# Editing a minibinder against an Antarcticibacterium DUF4403 protein

Target (a DUF4403 family protein, possibly a single domain): MENWVHDNIDINLPVKIGFDVLENVLRERMVGETFQVEKENGDVTKYAEVLNVRLGSSMEEGYDLSVELTFNSLMTLYKNKTAGILFHAAIDFNEVDQNLEVGDFKIKGTSNNWLMNKTIETVANKIIYGKLKKNMKVDFRPHLEPQLTKLNEKLATSMQAGDGVYLSGEMEEVHIREFRTGREAIYLVLKIRGATGVEIKEINL

Starting binder (81 residues): MDEEEEEEEEEEDDDDDDDDEDELAKVLVKIFNRAFFILFFIPRLRLIRLFFALFGFDGDPDAEEELEELEEEFEELLANI

Structure prediction before any mutation:
């Protein structure tokens, strides 16, 4: 039998996701959307239409991200008025649990109508704060671990990783090592560790 | 007597104000849930694609099919928010 040796590989890949990239996706998926609520009698009533979304770093001390939403209100009290909301979020990442959550947030109204702003702020920061915060969690583990399992199934019998390039071995760990927000982007480090070897069987140009 | 001197009388009384606040609360929950889902779930899909690219799965028909299935699942989840 041939003696093929796999040796340690420890990839710590920095990943940058620009706020402009994320903002474009937010805008694409939300602008023009009409948000509606189903009443107890089954009727559906439209309450808001999103006009714009912006994403950036937060200028509020203690917070990391800001999301600015502008929408046209269809609610009876503020019908056909433009409302603005500035959402500030403090992001907590737990490497051990591989989860990210909003640890705290604050919402400010940004419209010209001070009463509308006050109403939005009261509802968001006092009435629904706990409900919103409960839903603002992401667990990365269920999405990364199955990919590791699939990779190892292929590595066990040597997999083609490119034209004429074959990879074998066993990967032991995949997770996010670091997550932080900067002024222009989210930065994270993807860590992949294990043992691997490469065989080049053909070189094509 | 008195008038609503200010507009910041908090819940001075009854149903109409409570109904409006309840509607606003439901709308805000939906808007922010959707924004949060988009903001953090899409990067998860991109990390999976990056993982496949690192190991040379780009152009592998089986790997591309798996990525397509994941993207379809994401679009289905998004449509239900």
């Amino acid at each position: 039998m041939e003696n093929w040796v796999h040796d340690n590989i420890d990839i710590n890949l920095p990943v940058k996701i620009g706020f402009d990239v994320l903002e474009n996706v937010l805008r694409e998926r939300m602008v023009g959307e009409t948000f509606q609520v189903e009443k107890e009698n089954g009727d559906v009533t439209k309450y808001a239409e999103v006009l714009n979304v912006r994403l950036g770093s937060s200028m509020e001390e203690g917070y990391d991200l800001s999301v600015e939403l502008t929408f046209n209100s269809l609610m009876t009290l503020y019908k056909n008025k433009t409302a603005g909301i500035l959402f500030h979020a403090a992001i907590d990442f737990n490497e051990v649990d591989q989860n990210l959550e909003v640890g705290d947030f604050k919402i400010k109204g940004t419209s010209n109508n001070w009463l509308m702003n006050k109403t939005i702020e009261t509802v968001a920061n006092k009435i629904i704060y706990g409900k919103l915060k409960k839903n603002m969690k992401v667990d990365f583990r269920p999405h990364l671990e199955p990919q590791l399992t699939k990779l190892n199934e292929k590595l066990a019998t040597s997999m083609q990783a490119g034209d004429g390039v074959y990879l074998s071995g066993e990967m032991e760990e995949v997770h996010i090592r670091e997550f932080r927000t900067g002024r222009e982007a989210i930065y994270l480090v993807l860590k992949i560790r294990g043992a691997t070897g490469v065989e080049i069987k053909e070189i094509n140009l | 007597m008195d008038e609503e001197e200010e507009e910041e009388e908090e819940e001075e009384d009854d149903d109409d104000d409570d109904d409006d606040e309840d509607e606003l609360a439901k709308v805000l929950v939906k808007i922010f849930n959707r924004a949060f889902f988009i903001l953090f779930f899409i990067p998860r899909l991109r990390l999976i694609r990056l993982f496949f690219a690192l190991f040379g799965f780009d152009g592998d028909p089986d790997a591309e099919e798996e990525l397509e299935e994941l993207e379809e699942e994401f679009e289905e989840l998004l449509a239900n928010i």

The site was a long, mostly hydrophobic surface of target strands and helices. Binder helix 1 ran along it from target Tyr47, past Phe87, Val138 and Phe140, to Leu13 and Leu151. Binder helix 2 added salt bridges to target Arg29 and Lys150.

All structures and binding outcomes here were predicted by computer, not measured. Each round edited the best design so far, called the reference.

## Round 1

The edits were Arg34→Glu + Phe36→Tyr + Leu78→Ile. Arg34 had formed a salt bridge with target Glu33, Phe36 had packed against target Val102 and Met136, and Leu78 had grazed target Arg29.

The variant was a poorer predicted binder and could not be placed reliably, leaving its contacts unknown. Charge repulsion at target Glu33 or burial of the tyrosine hydroxyl may have contributed.

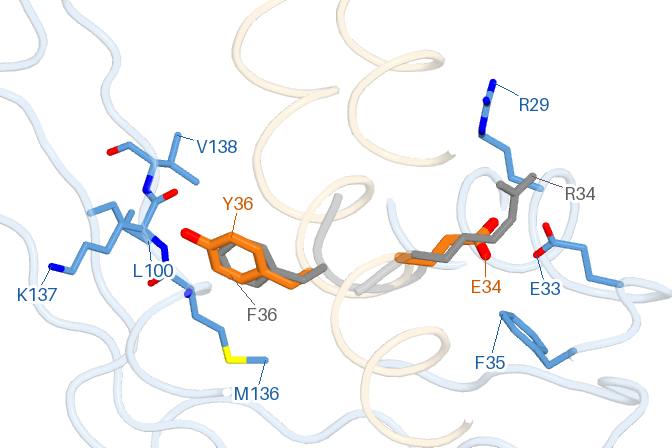
Phe36→Tyr and Arg34→Glu near target Glu33, Phe35 and Met136, with old side chains gray, new ones orange and target residues blue. Only one of the repeated predictions is pictured each time, with dashes for its possible hydrogen bonds; the description keeps to bonds found in a majority of the models.

## Round 2

Pro43→Ile replaced a helix 1 proline that touched target Ile17 and Leu22.

Predicted affinity increased greatly, and this became the reference. Ile43 kept target Ile17 and exchanged Leu22 for Phe140. Isoleucine probably filled this hydrophobic patch better, while restoring a helical hydrogen bond that proline cannot donate.

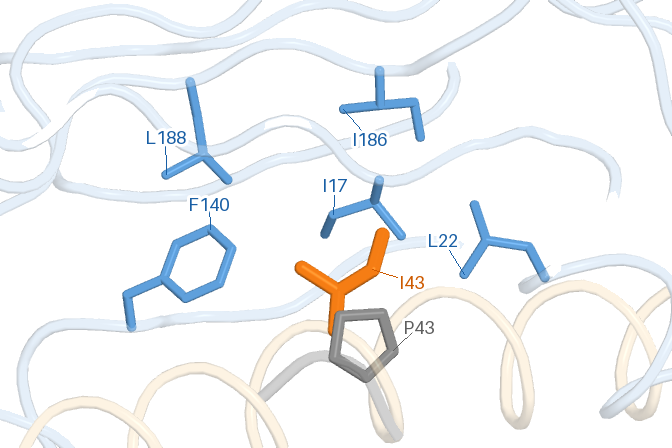
Pro43→Ile among target Ile17, Leu22 and Phe140.

## Round 3

Leu50→Asn changed a residue late in helix 1 that rested on target Leu13.

The edit was predicted to be strongly deleterious and was dropped. Asn50 only brushed target Leu13 and Val15. Although similar in size to leucine, a polar amide likely suited these nonpolar strand residues poorly.

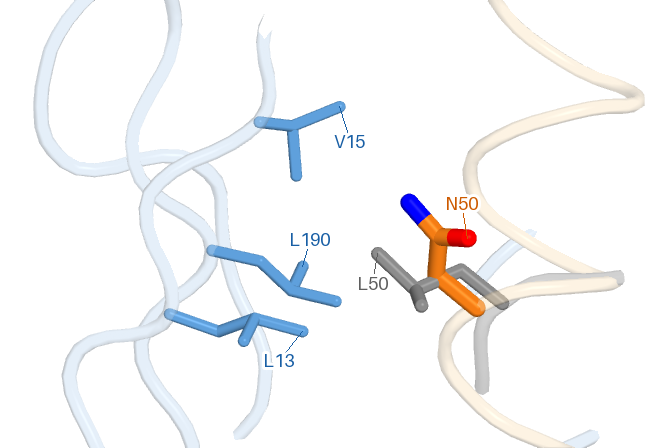
Leu50→Asn beside target Leu13, Val15 and Leu190.

## Round 4

This round combined Leu24→Tyr + Leu28→Ile + Phe32→Pro. On the target, Leu24 had touched Met75, Ile120 and Val123; Leu28, Ile85 and Ile128; and Phe32, Leu69, Ile85 and Phe87.

Predicted affinity hardly moved, so the reference stayed. Tyr24 hydrogen-bonded to target Ser73, Ile28 reached target Phe71, and Pro32 kept the phenylalanine's partners. The new contacts may have offset proline's usual cost to a helix.

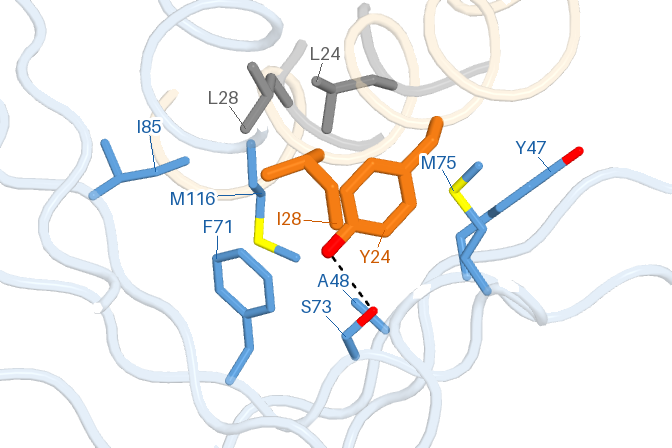
Leu24→Tyr and Leu28→Ile with target Tyr47, Phe71, Ser73 and Ile85.

## Round 5

Glu75→Asp shortened the helix 2 side chain that paired with target Arg29.

The change was predicted to be neutral and was not kept. Asp75 made the same salt bridge, suggesting that either acid had enough reach.

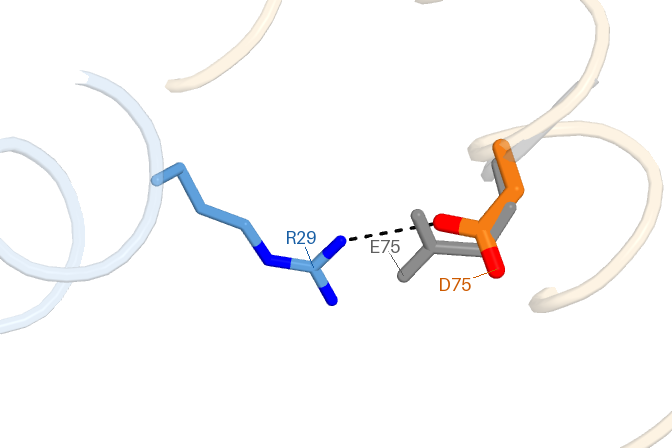
Glu75→Asp next to target Arg29.

## Round 6

Leu47→Phe put a ring where leucine had met target Phe140, Ile176 and Leu188.

It came out behind the reference in the prediction. Phe47 traded target Phe140 for Val15, while binder Ile48 and Phe51 lost target Gln147 and Ile192, respectively. The ring was probably too bulky, disturbing the neighbouring packing.

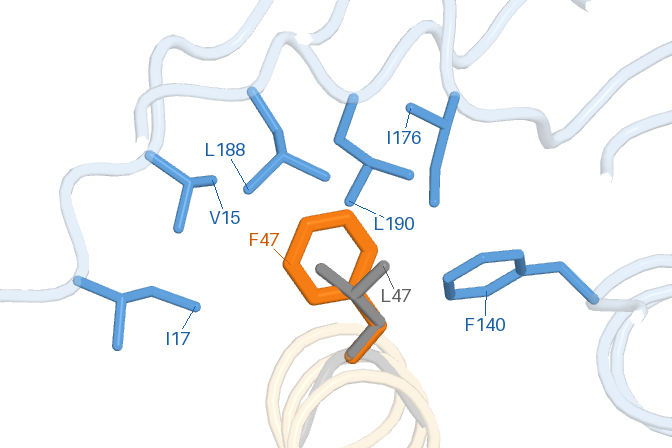
Leu47→Phe among target Val15, Phe140, Ile176 and Leu188.

## Round 7

The edit was Arg44→Tyr. The arginine had lain against target Val138, Phe140 and His143, hydrogen-bonding to His143 and the Asp139 backbone.

Predicted affinity decreased, and the reference stood. Tyr44 contacted target Phe140, His143 and Leu144 and bonded to the His143 backbone, but no longer to Asp139. A rigid ring may have fitted this spot less easily than a flexible chain.

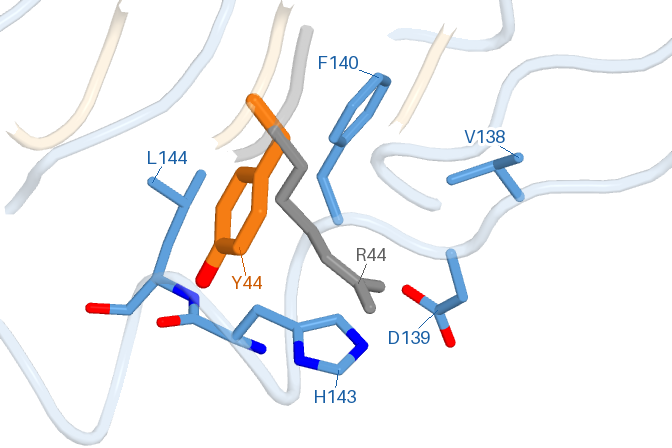
Arg44→Tyr near target Asp139, Phe140, His143 and Leu144.

## Round 8

Ile31→Leu + Leu39→Trp + Phe74→Trp were made together. Ile31 had contacted target Phe35 and Leu69, Leu39 had met target Leu22, and Phe74 had skimmed target Arg29.

The set was predicted to destabilize the complex severely and was discarded. Trp39 reached target Leu55, Leu65, Leu100 and Ile186, while binder Phe36 lost target Val67 and Ala89. Crowding by Trp39 was a plausible cause, though no edit was tested alone.

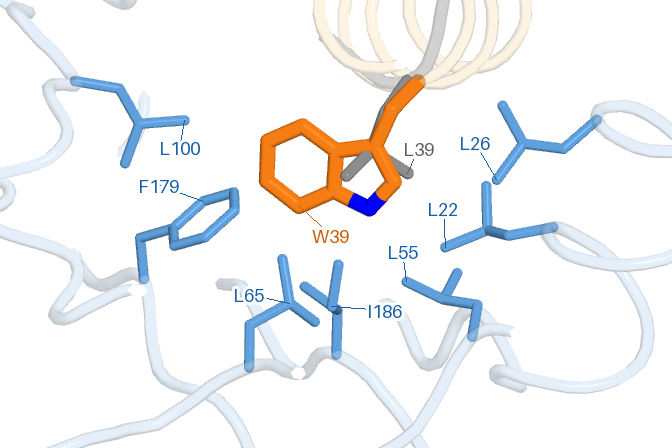
Leu39→Trp amid target Leu22, Leu55, Leu65 and Leu100.

## Round 9

Next came Glu11→Leu + Ile42→Ser + Leu47→Val. Glu11 had no lasting partner, Ile42 had touched target Val25, and Leu47 had met target Phe140, Ile176 and Leu188.

The variant came out about level in the prediction and was not adopted. Leu11 stayed off the interface, Ser42 scarcely reached target Val25, and Val47 kept only target Leu188. New packing, such as binder Ile43 against target Phe179, perhaps compensated.

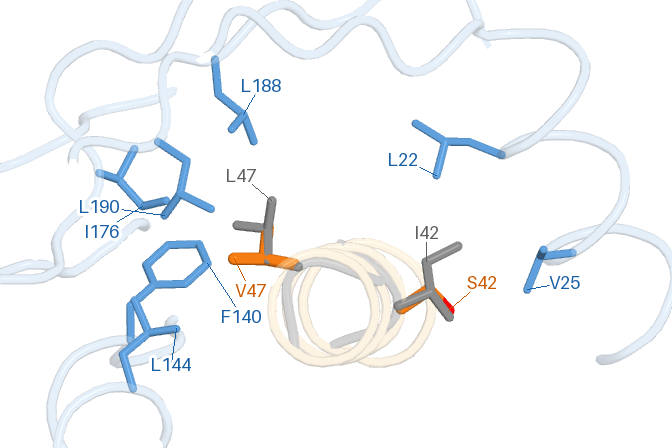
Leu47→Val and Ile42→Ser with target Val25, Phe140 and Leu188.

## Round 10

The edits were Ala25→Val + Arg44→Val + Phe57→Leu. Ala25 had touched target Ile127, Arg44 had hydrogen-bonded to target Asp139 and His143, and Phe57, in the loop after helix 1, had met target Leu151 and Lys154.

This was a better predicted binder and became the reference. On the target, Val25 contacted Val123 and Ile128; Val44, Phe140 and His143; and Leu57, Lys154 and Met159. The arginine's hydrogen bonds appeared dispensable. Better nonpolar fit may explain the gain, but no single edit could be credited.

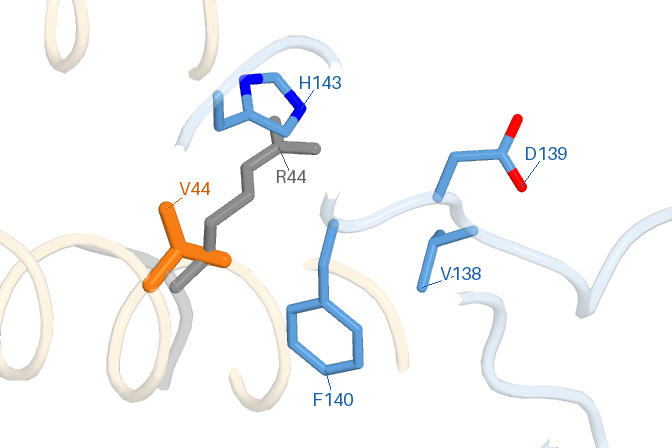
Arg44→Val beside target Val138, Asp139, Phe140 and His143.

## Round 11

Val27→Ala + Val29→Ala + Val44→Ala trimmed helix 1. Val27 had touched target Tyr47; Val29, target Ile128 and Leu132; and Val44, target Phe140 and His143.

Together they were predicted to stabilize the complex, giving a new reference. Ala27 kept target Tyr47, Ala29 only grazed target Leu132, and Ala44 kept target Phe140. Elsewhere, binder Glu21 gained a salt bridge to target Lys126, and binder Phe32 and Asn33 reached target Val67 and Met136, respectively. Smaller side chains possibly let the helix settle more favorably.

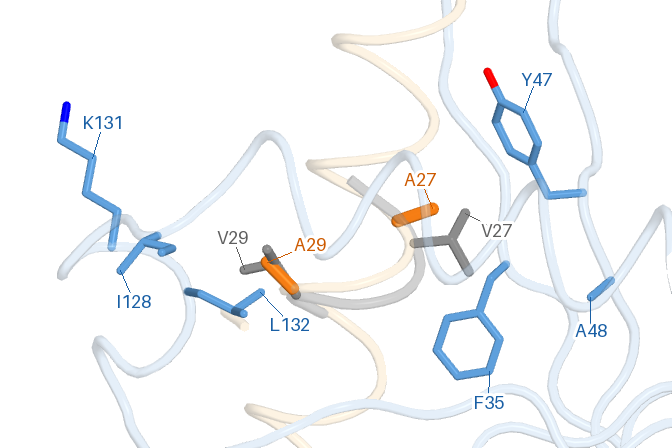
Val27→Ala and Val29→Ala near target Tyr47, Ile128 and Leu132.

## Round 12

Leu47→Val was tried alone, where leucine now contacted target Ile176 and Leu188.

Predicted affinity was essentially unchanged, and leucine stayed. Val47 touched target Leu188 and Leu190. Taken with rounds 6 and 9, this suggested that the position accepted a smaller aliphatic group more readily than a larger ring.

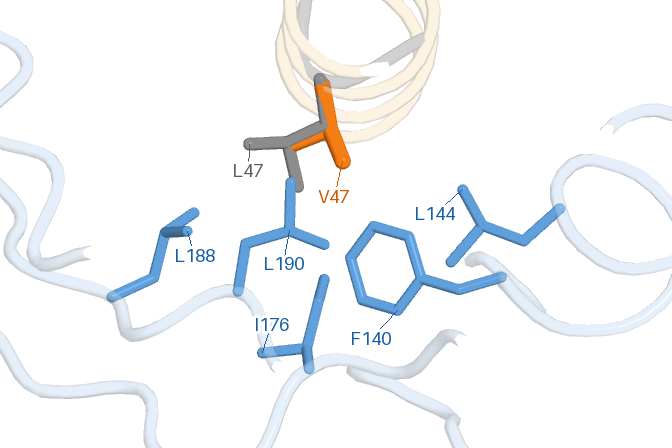
Leu47→Val among target Ile176, Leu188 and Leu190.

## Round 13

This round joined Phe37→Leu + Leu54→Ala + Phe74→Leu. Phe37 had brushed target Asn135, Leu54 had rested on target Leu13, and Phe74 had lain against target Arg29.

The combination was predicted to be deleterious and was set aside. Leu37 remained marginal, Ala54 had no steady partner, and Leu74 hardly reached target Arg29. Lost packing at binder positions 54 and 74 may have contributed, as may the loss of binder Glu21's salt bridge.

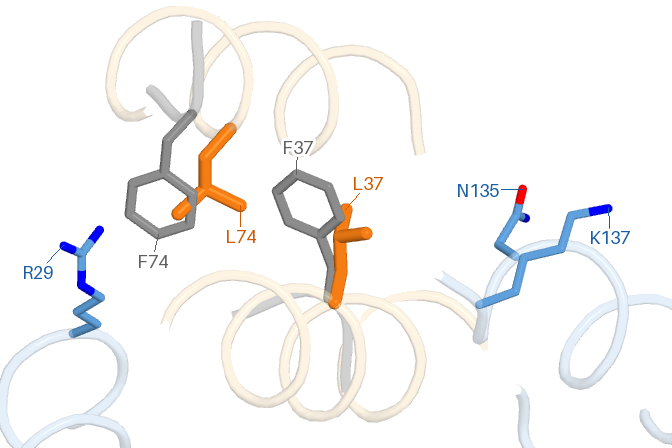
Phe37→Leu and Phe74→Leu with target Arg29, Asn135 and Lys137.

## Round 14

The variant carried Lys30→Trp + Phe32→Val + Glu66→Gln. Lys30 had lacked a stable contact, Phe32 had met target Val67, Leu69, Ile85 and Phe87, and Glu66 had bonded to target Gln147 and Lys150.

It roughly tied in the prediction, leaving the reference in place. Trp30 lay across target Glu33, Thr34, Phe35 and Val50, Val32 touched target Phe87 and Leu132, and Gln66 met target Lys150 without a salt bridge. Gains and losses may have cancelled.

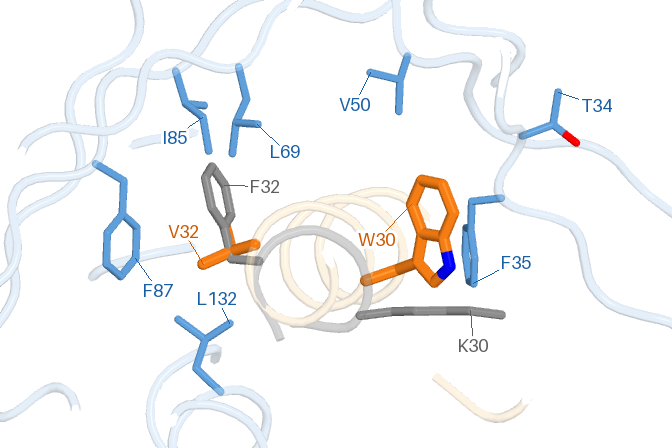
Phe32→Val and Lys30→Trp near target Phe35, Val50, Phe87 and Leu132.

## Round 15

Glu21→Val + Phe32→Gln + Phe36→His followed. Glu21 had paired with target Lys126, Phe32 had covered the target strands around Leu69, and Phe36 had touched target Val67, Phe87, Ala89, Val102 and Met136.

Predicted affinity decreased sharply, and the edits were dropped. No trustworthy binding geometry emerged, so contacts could not explain the result. Polar groups would probably be costly to bury in this hydrophobic patch.

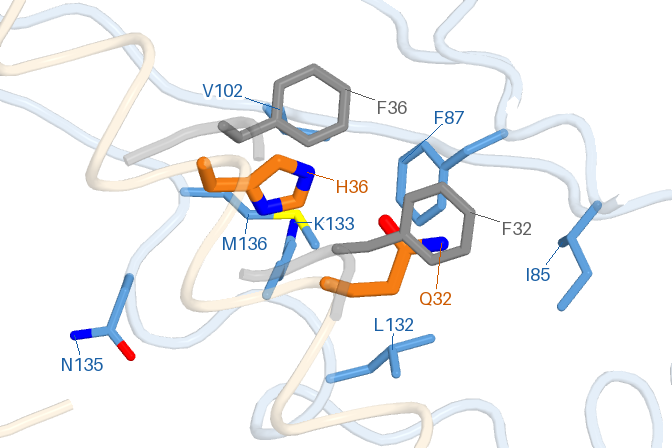
Phe36→His and Phe32→Gln, laid onto the earlier design's pose, near target Ile85, Phe87, Val102 and Met136.

## Round 16

The edits were Phe40→Leu + Ile43→Trp + Phe52→Met. Phe40 had spanned target Ile91, Leu100 to Val102 and Met136 to Val138. Ile43 had touched target Ile17 and Phe140, and Phe52 had met target Gln147.

The variant came out far behind the reference in the prediction. Leu40 retained only target Met136 to Val138, Trp43 switched to partners including target Leu22, Leu65 and Phe179, and Met52 kept target Gln147. An underfilled pocket at binder position 40, crowding at 43, or both could have been responsible.

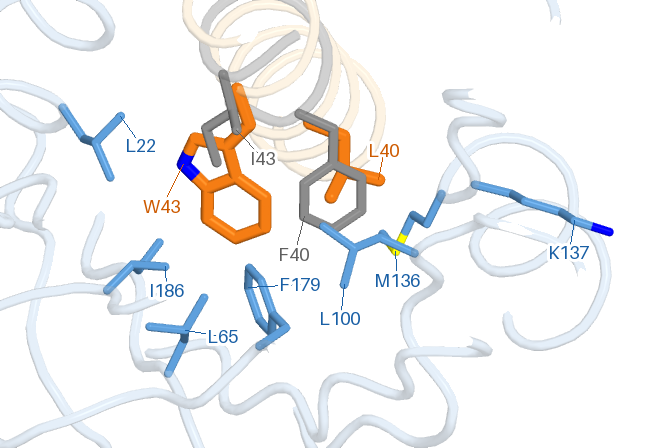
Phe40→Leu and Ile43→Trp with target Leu22, Leu100, Met136 and Phe179.

## Round 17

Phe40→Leu + Phe52→Ser + Glu66→Arg were combined. Phe40 had filled the pocket just described, Phe52 had touched target Gln147, and Glu66 had formed a salt bridge with target Lys150.

This was a much poorer predicted binder and was not kept. Leu40 lost target Ile91, Glu101 and Val102, while Ser52 and Arg66 made only glancing contacts. Reduced packing and a positive charge near target Lys150 were both plausible costs.

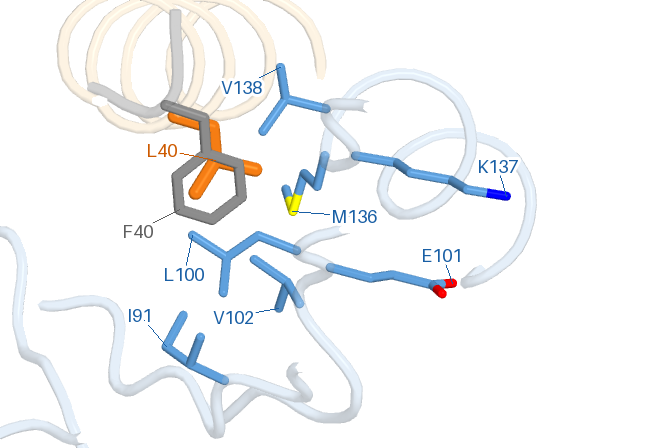
Phe40→Leu among target Ile91, Leu100, Val102 and Val138.

## Round 18

This round introduced Ile31→Asn + Phe40→Val + Glu66→Phe. Ile31 had contacted target Phe35 and Leu69, Phe40 had reached target Ile91 and Val102, and Glu66 had bonded to target Gln147 and Lys150.

The edits were predicted to destabilize the complex greatly, so the reference held. Asn31 lost target Leu69, Val40 touched only target Val138 and Phe140, and Phe66 kept packing but lost the polar bonds. Poorer hydrophobic filling and the missing salt bridge may both have mattered.

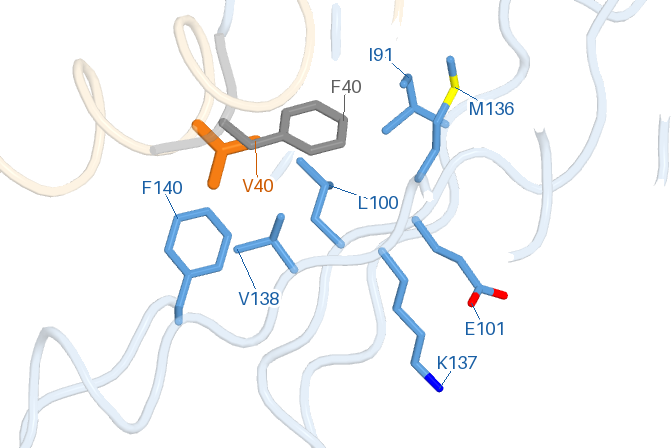
Phe40→Val near target Ile91, Leu100, Val138 and Phe140.

## The best design

The round 11 variant was best overall and a far better predicted binder than the start. It carried Ala25→Val + Val27→Ala + Val29→Ala + Pro43→Ile + Arg44→Ala + Phe57→Leu, and its interface was modelled with confidence.

Final binder: MDEEEEEEEEEEDDDDDDDDEDELVKALAKIFNRAFFILFFIIALRLIRLFFALFGLDGDPDAEEELEELEEEFEELLANI

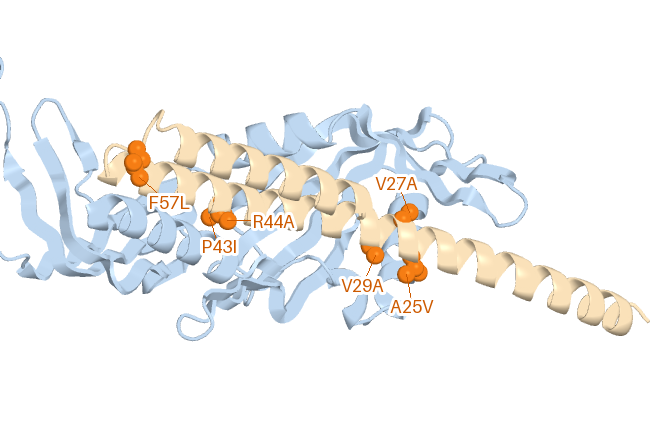
The whole final complex, with the target pale blue, the binder pale orange and side chains that differ from the start as orange spheres.

## What the target wanted from a binder

The predictions favored a long helix with hydrophobic side chains matched in size to the site. Single edits gave the clearest evidence: isoleucine over proline at binder position 43, leucine or valine over phenylalanine at 47, and leucine over asparagine at 50.

Combined edits pointed, less directly, to binder Phe36 and Phe40 as anchors around target Val102 and Met136, since every variant replacing either fell behind. Binder position 32 tolerated other nonpolar residues alongside further edits. Small side chains at 27, 29 and 44 did well together, whereas tyrosine at 44 did not. Binder acids at 21, 60, 62, 66 and 75 complemented the target's flanking lysines and arginine, although the charge at 66 was lost in one neutral variant.

The predictions argued against polar residues in the hydrophobic patches, shrinking Phe40 and, on the evidence of combined edits only, tryptophan at binder positions 39 or 43.